The target was bacterial D-alanine--poly(phosphoribitol) ligase subunit 2.

Target sequence: MIPEEIIRNHIAKNILFNDKGYPYSDEASFVEEGIIDSMNVMEMILFVEENFGIEVADEEIIPDNFNSVRKMADYIRRKAPVTVG

Starting binder sequence: SERREREEFTLPVRRERPDGEMETYRVRIVINSRIRGDRGRYDVEIDVDGRVREFTVDLDVRGMADARADAIVAFFVIEEILRVIDEIQEEEQ

In silico complex, binder last:
């Protein structure tokens, strides 16, 4: 699965509790749509670290890296420079 | 007991306009924090080229290093700054 699919499924299941999947575009702002707030942003960071095997530094916790499905997927791709199948 | 701090920052923020030109915004940020036990409350004021916004971030800071808490607060500060800049650019169209 591509990172976008993994992220969408996680959010739909664990944040939105929506059995029909992720209802927003991949470009939609998490903060603006109310998907992420101060209560769940850390869980999202931990999800990224665990599911993609990367380490998120404090200075990388910025909207350009985490405030949409697209931004998170792009960040993940930048942190994993070797692509395997 | 309760700990109170006030921090103030002023910085330029560069943002591309819809027409492709870069524009620089002067941003002033004031954060008043109140930390009691495992809870942190951060009252934030931003001023983006004279447009003032206020909001609050509440965090459970239990077991959280200060740097990680600061990063989480900064995440929401940056997002609000970008939202205000988007509003300015939309009004200029």
């Amino acid at each position: 699965m591509i990172p976008e699919e993994i992220i969408r499924n996680h959010i739909a299941k664990n944040i939105l509790f929506n059995d029909k999947g992720y209802p927003y575009s991949d470009e939609a702002s998490f903060v603006e749509e109310g998907i992420i707030d101060s209560m769940n942003v850390m869980e999202m960071i931990l999800f990224v670290e665990e599911n993609f095997g990367i380490e998120v530094a404090d200075e990388e916790i910025i909207p350009d890296n985490f405030n949409s499905v697209r931004k998170m997927a792009d960040y993940i791709r930048r942190k994993a420079p070797v692509t395997v199948g | 007991s309760e700990r109170r701090e006030r921090e103030e920052f002023t910085l330029p923020v560069r943002r591309e306009r819809p027409d492709g030109e870069m524009e620089t915004y002067r941003v002033r940020i004031v954060i008043n924090s109140r930390i009691r036990g495992d809870r942190g409350r951060y009252d934030v004021e931003i001023d983006v080229d004279g447009r003032v916004r206020e909001f609050t971030v509440d965090l459970d800071v239990r077991g959280m290093a200060d740097a990680r808490a600061d990063a989480i607060v900064a995440f929401f500060v940056i997002e609000e700054i970008l939202r205000v800049i988007d509003e300015i650019q939309e009004e200029e169209q």

All structures were generated by a model, and all effects on binding were predicted from them rather than measured.

## Variant 1

The first variant combined F75->A + F76->G + E79->M in the binder's helix. F75 had rested against target V31, I61, I62, P63 and F66, and F76 against target V31, D37, S38 and V41. E79 had touched target V31 and hydrogen-bonded to target N67.

The variant scored far below the starting design. It could not be placed reliably on the target, probably because removing both rings took away much of the buried nonpolar surface, although E79->M may have contributed.

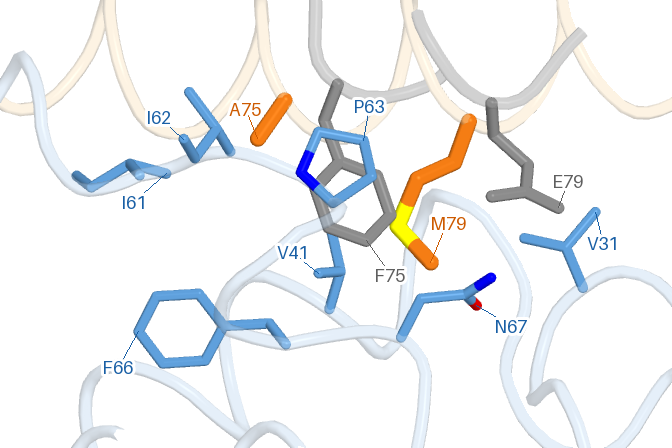
F75->A and E79->M near target V31, I61, F66 and N67, with old side chains in gray, new ones in orange and target residues in blue. Throughout, dashed lines are the polar contacts of just the one model drawn; the text goes by what most predictions agree on, which may be fewer bonds.

## Variant 2

A67->R + A71->G + I72->Y altered the preceding helical turns. Binder A71 had packed against target D58 and I61, while A67 had grazed target D58, and I72 target V41 and M42.

The predicted effect was negative, and the binding mode became uncertain. Glycine may have loosened the helix, or the larger side chains may have fitted poorly.

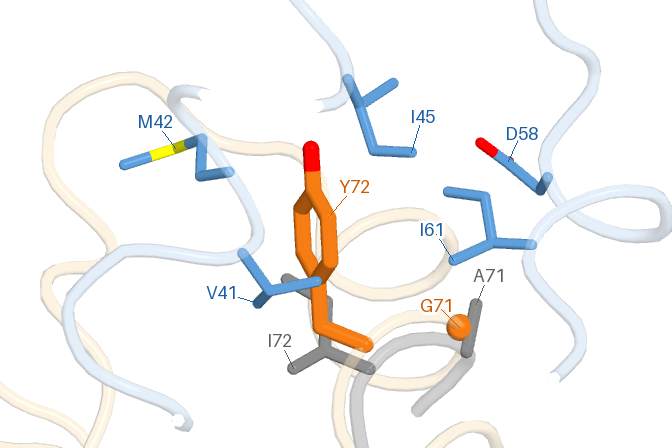
I72->Y and A71->G beside target V41, M42, D58 and I61.

## Variant 3

E79->D shortened the binder's acidic side chain that met target V31 and N67.

This mutation was predicted to be advantageous, and the variant became the incumbent. Aspartate kept both the contact with V31 and the hydrogen bond to N67, so the contacts did not explain the gain.

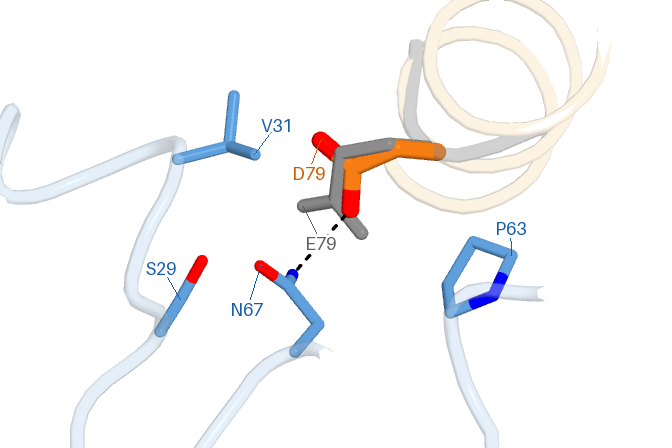
E79->D with target S29, V31, P63 and N67.

## Variant 4

I72->A trimmed a binder side chain that lay against target V41 in the incumbent.

The predicted effect was strongly negative, with no dependable bound arrangement. Since this was the only mutation, it suggested that hydrophobic bulk at position 72 mattered more than its modest contact implied, either to fill the interface or to support the binder's fold.

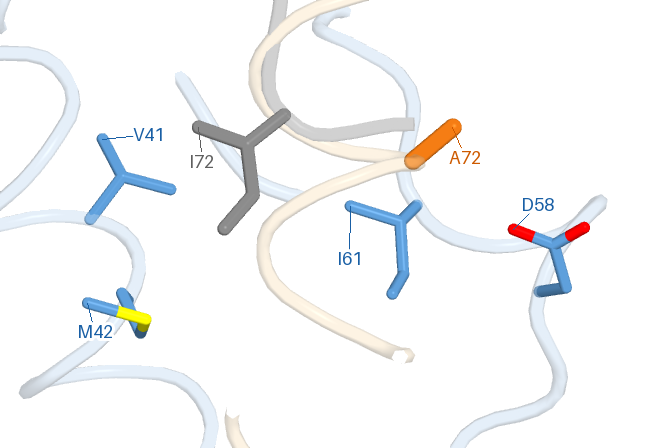
I72->A near target V41, M42 and I61.

## Variant 5

In A67->I + F76->Y, the binder's alanine had only brushed target D58, whereas its phenylalanine had covered target V31, D37 and S38.

The pair scored far below the incumbent and gave no reliable complex. Tyrosine's hydroxyl may have been hard to bury, but β-branched isoleucine also suits a helix less well than alanine, and the two effects were not separated.

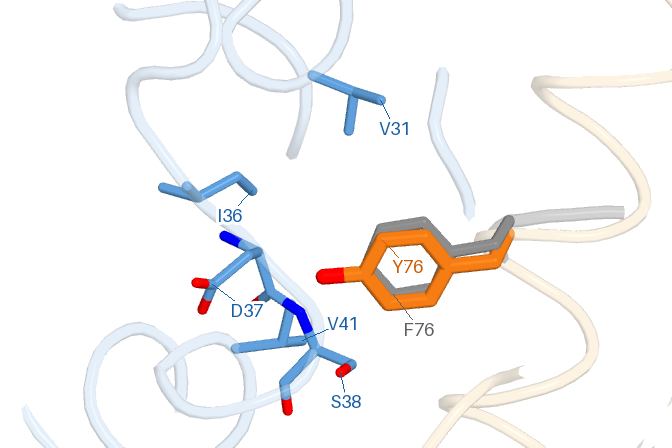
F76->Y among target V31, D37, S38 and V41.

## Variant 6

F75->M + F76->E replaced the binder's adjacent rings. F75 had contacted target V31, I61, I62, P63, F66 and N67, and F76 target V31, D37 and S38.

The combination was predicted to be severely damaging, and the binder's placement was unresolved. Flexible methionine may have substituted poorly for a flat ring, and glutamate would have put a negative charge beside target D37 and nonpolar V31.

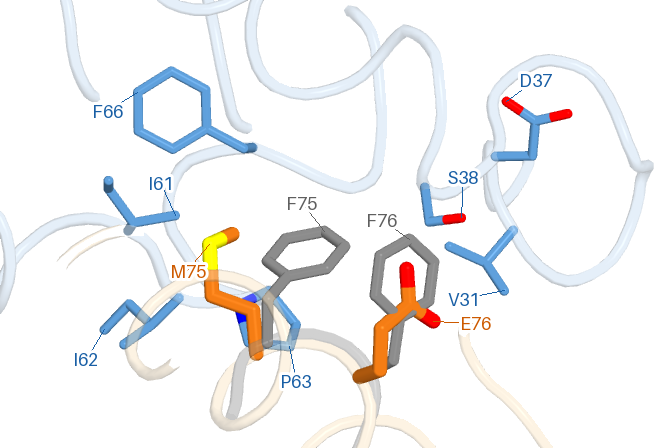
F75->M and F76->E, overlaid on the incumbent's pose, with target V31, D37, I61 and F66.

## Variant 7

F76->L + I78->L + R83->K kept each site nonpolar or basic as before. Binder F76 had met target V31, D37 and S38, I78 had leaned on target P63, and R83 had just reached target V31 and E32.

The score fell far below the incumbent's, and no well-defined pose emerged. Loss of the ring at 76 was a plausible cause, though it was not isolated.

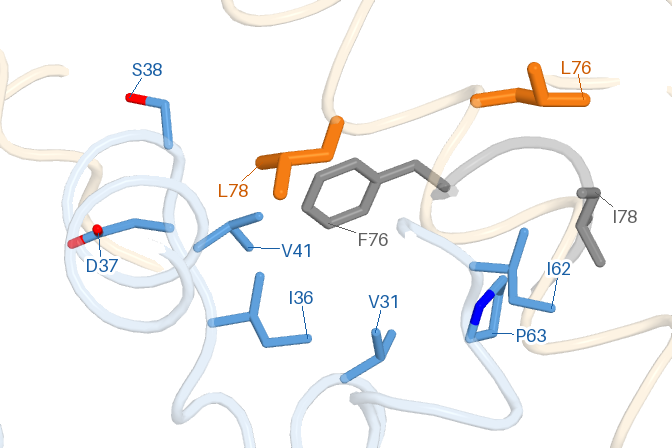
F76->L and I78->L alongside target V31, D37, S38 and P63.

## Variant 8

I72->W + F76->H + I78->L changed the binder residues facing, respectively, target V41, the target patch of V31, D37 and S38, and target P63.

A large negative effect was predicted, and the new contacts could not be assigned with confidence. Tryptophan may have crowded the interface, while histidine offered a smaller, more polar ring than phenylalanine.

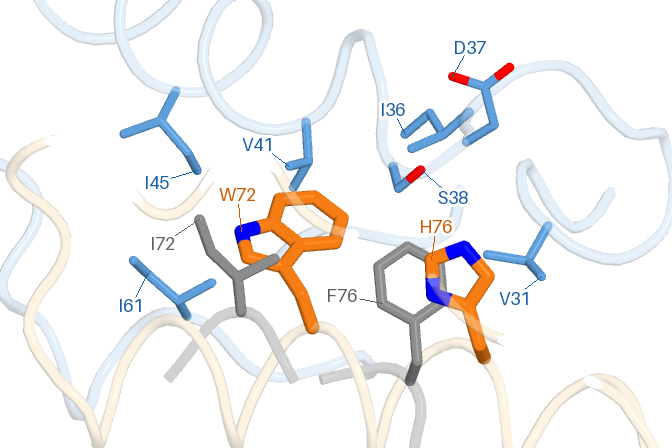
F76->H and I72->W near target V31, S38, V41 and I61.

## Variant 9

V57->P + A67->E involved two peripheral binder residues. V57, on a strand, had skimmed target S38, and A67 had skimmed target D58.

Both together were predicted to be tolerated, and the incumbent was retained. The new residues made similarly light contacts, while binder F76 gained target I36 and binder F75 lost target V31. The mutated sites probably contributed little to the interface.

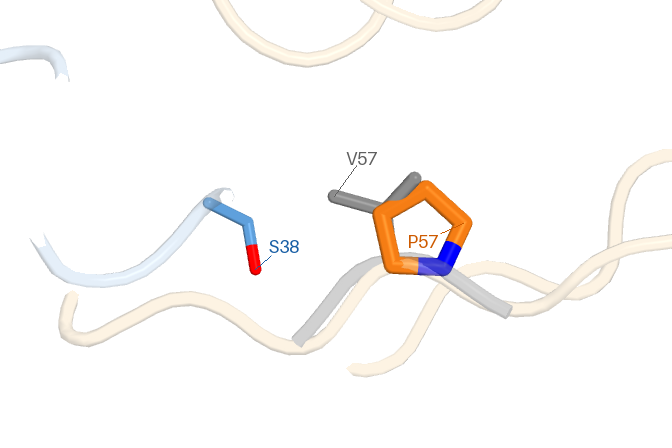
V57->P next to target S38.

## Variant 10

I72->L + D79->E exchanged the binder's isoleucine on target V41 for its isomer and lengthened the acid at target V31 and N67.

The variant scored level with the incumbent and was not adopted. L72 reached target I61 as well as V41, and E79 preserved the aspartate's contacts, including the hydrogen bond. Leucine apparently supplied bulk that alanine had lacked, although opposing effects of the two mutations could have cancelled.

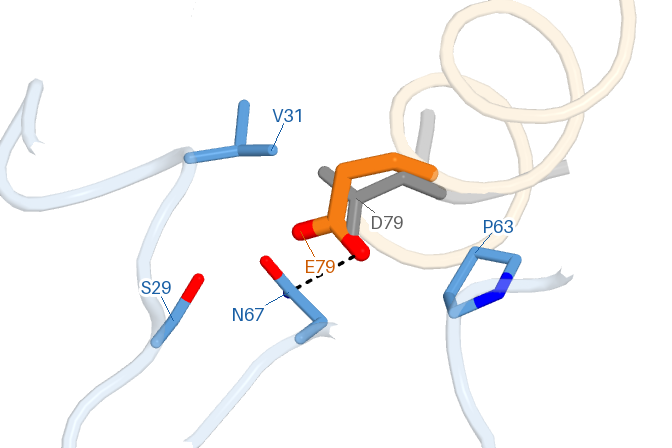
D79->E beside target V31, P63 and N67.

## Variant 11

The next mutations were V57->T + A71->I + F75->W. Binder V57 had lightly touched target S38, A71 had sat against target D58 and I61, and F75 had occupied the patch around target I61, P63 and F66.

They were predicted to be highly damaging, leaving no trustworthy pose. Enlarging two residues one helical turn apart may have held the helix off the target.

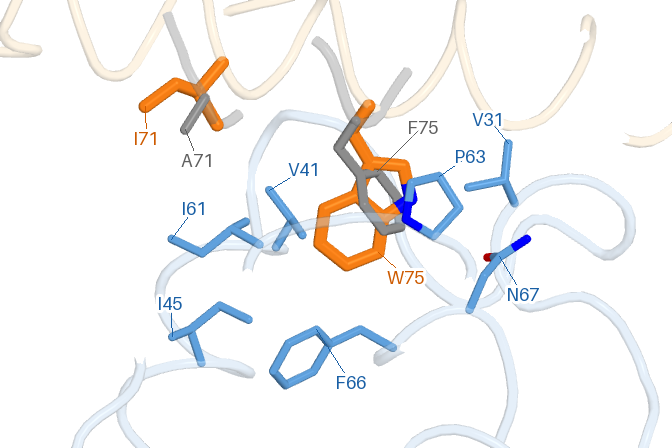
F75->W and A71->I with target V31, I61, P63 and F66.

## Variant 12

L59->S + A71->Y + R83->H spanned strand and helix. Binder L59 had packed against target S38 and A71 against target D58 and I61, with R83 at the fringe of target V31 and E32.

This variant scored far below the incumbent. S59 only grazed target M39, Y71 met target D58 and E59 but not I61, and H83 rested on target E32. Binder F75 also lost target V31 and N67. The bulky tyrosine may have displaced the helix, with reduced strand packing adding to the cost.

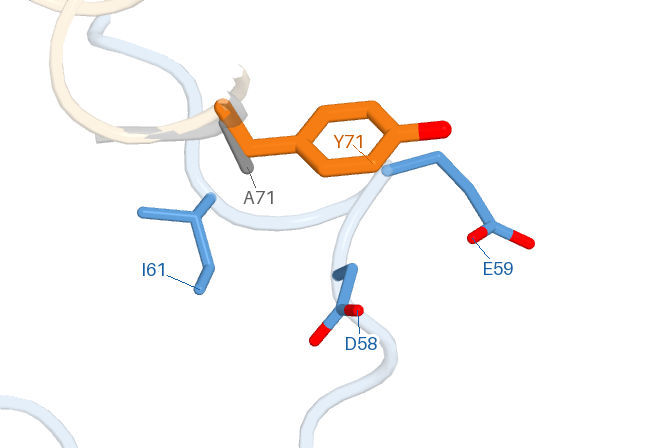
A71->Y facing target D58, E59 and I61.

## Variant 13

E23->R + L82->Q changed one strand residue and one helix residue of the binder, neither in consistent contact with the target.

The predicted effect was positive, and both mutations joined D79 in the new incumbent. R23 made no lasting contact, Q82 brushed target P63 and D64, and binder F75 lost target N67. Glutamine may have suited this polar rim better than leucine, and arginine may have reduced long-range repulsion from the acidic target. Neither could be credited alone.

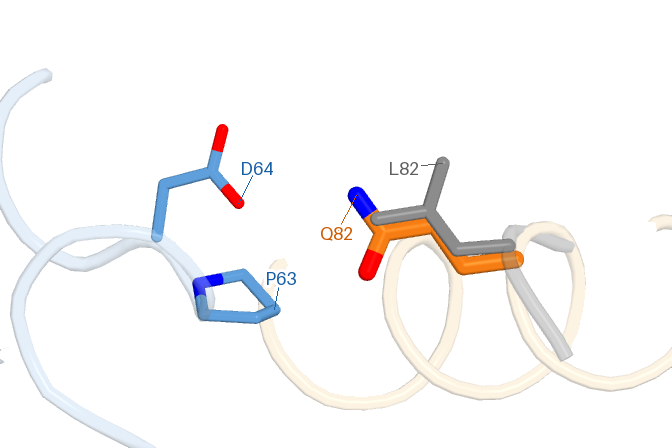
L82->Q near target P63 and D64.

## Variant 14

R68->K + F75->K introduced two lysines. Binder R68 had lain along target M42, D58 and I61, forming a salt bridge with that aspartate and a hydrogen bond to the backbone of target V56. F75 had covered target I61, I62, P63 and F66.

The predicted effect was sharply negative, and no convincing complex was obtained. Lysine at 75 would have brought charge into a hydrophobic patch, and at 68 it may not have reproduced the hydrogen bonding of arginine's broad guanidinium group.

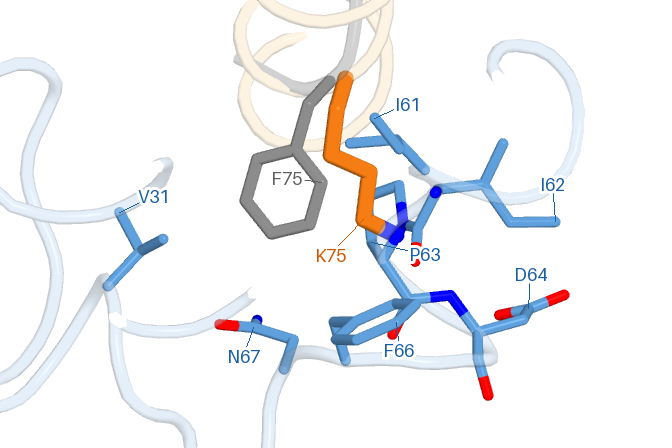
F75->K, overlaid on the incumbent's pose, with target I61, I62, P63 and F66.

## Variant 15

D79->E was next made alone. The binder's aspartate had touched target V31 and P63 and hydrogen-bonded to target N67.

The predicted effect was neutral, so the incumbent kept D79. Glutamate retained V31, lost the other two contacts and approached the like-charged target E32, while binder I72 lost target M42. These changes carried no evident cost, suggesting that the earlier advantage of aspartate depended on context.

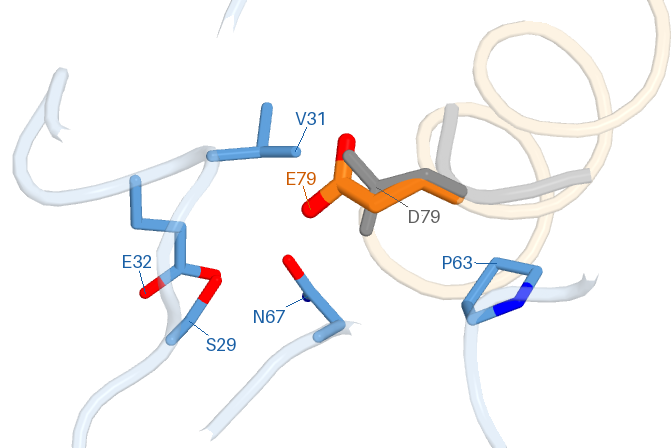
D79->E among target V31, E32, P63 and N67.

## Variant 16

In D58->H + A67->N + Q82->F, the binder's own D58 had formed a backbone hydrogen bond to target S38. Binder A67 had marginally contacted target D58, and Q82 target P63 and D64.

The variant scored below the incumbent. H58 kept the backbone bond, N67 still grazed target D58, and F82 brushed only target D64. An exposed ring beside an acid, or asparagine's low helix propensity, could have accounted for the decline, as the contacts changed little.

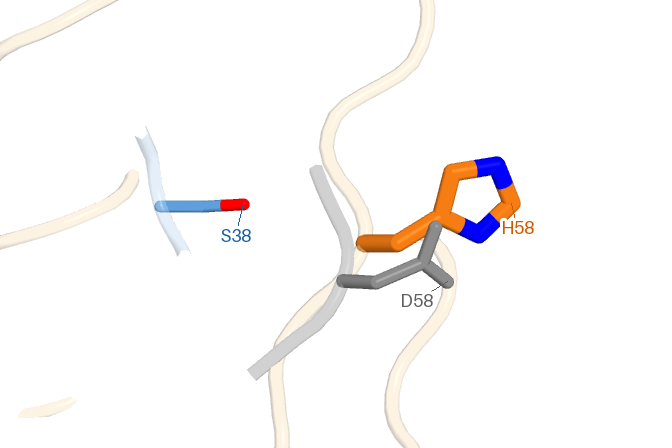
Binder D58->H beside target S38.

## Variant 17

P12->V + D79->E + E80->R combined a strand mutation with two in the helix. Of these binder residues, only D79 had engaged the target steadily, at V31, P63 and N67.

The variant scored above the incumbent and replaced it. E79 lay against target V31 and P63, near target E32 and without the hydrogen bond to N67, while V12 and R80 formed no persistent contacts. Because D79->E alone had been neutral, the gain probably involved the other mutations. Valine may have regularized the strand, and arginine may have offset the surrounding negative charge.

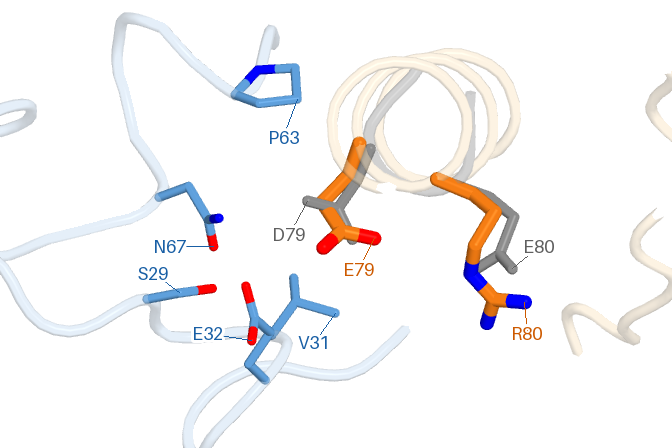
D79->E and E80->R with target V31, E32, P63 and N67.

## Final design and target preferences

Variant 17 was the best design overall and scored far above the start, with a confidently predicted interface. It carried P12->V + E23->R + E80->R + L82->Q, position 79 having returned to glutamate.

Final binder sequence: SERREREEFTLVVRRERPDGEMRTYRVRIVINSRIRGDRGRYDVEIDVDGRVREFTVDLDVRGMADARADAIVAFFVIERIQRVIDEIQEEEQ

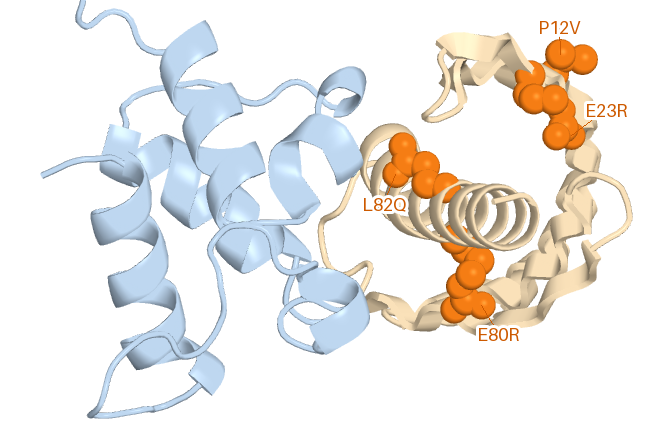
The whole final complex, with the target in pale blue, the binder in pale orange and side chains that differ from the start as orange spheres.

The predictions favored a binder helix with a closely fitted nonpolar face. This placed F75 on target I61, I62, P63 and F66, F76 on target V31, D37, S38 and V41, and I78 on target P63. Beside them were a small alanine at 71 and a medium aliphatic residue at 72, isoleucine or possibly leucine, over target V41. Every variant that replaced F75 or F76 scored far lower, though always with more than one mutation.

Polar contacts framed this face. Binder R68 paired with target D58 and the backbone of target V56, and Q82 hydrogen-bonded to target D64 in the final model. The binder's backbone at 58 bonded to target S38, against which L59 also packed. Either acid served at binder position 79.

The models argued against charge at binder positions 75 and 76, added bulk at 71 and truncation at 72. They favored leaving the central contacts intact and adjusting their surroundings, with a polar residue at the rim and, by inference, a less negative binder surface for this acidic target.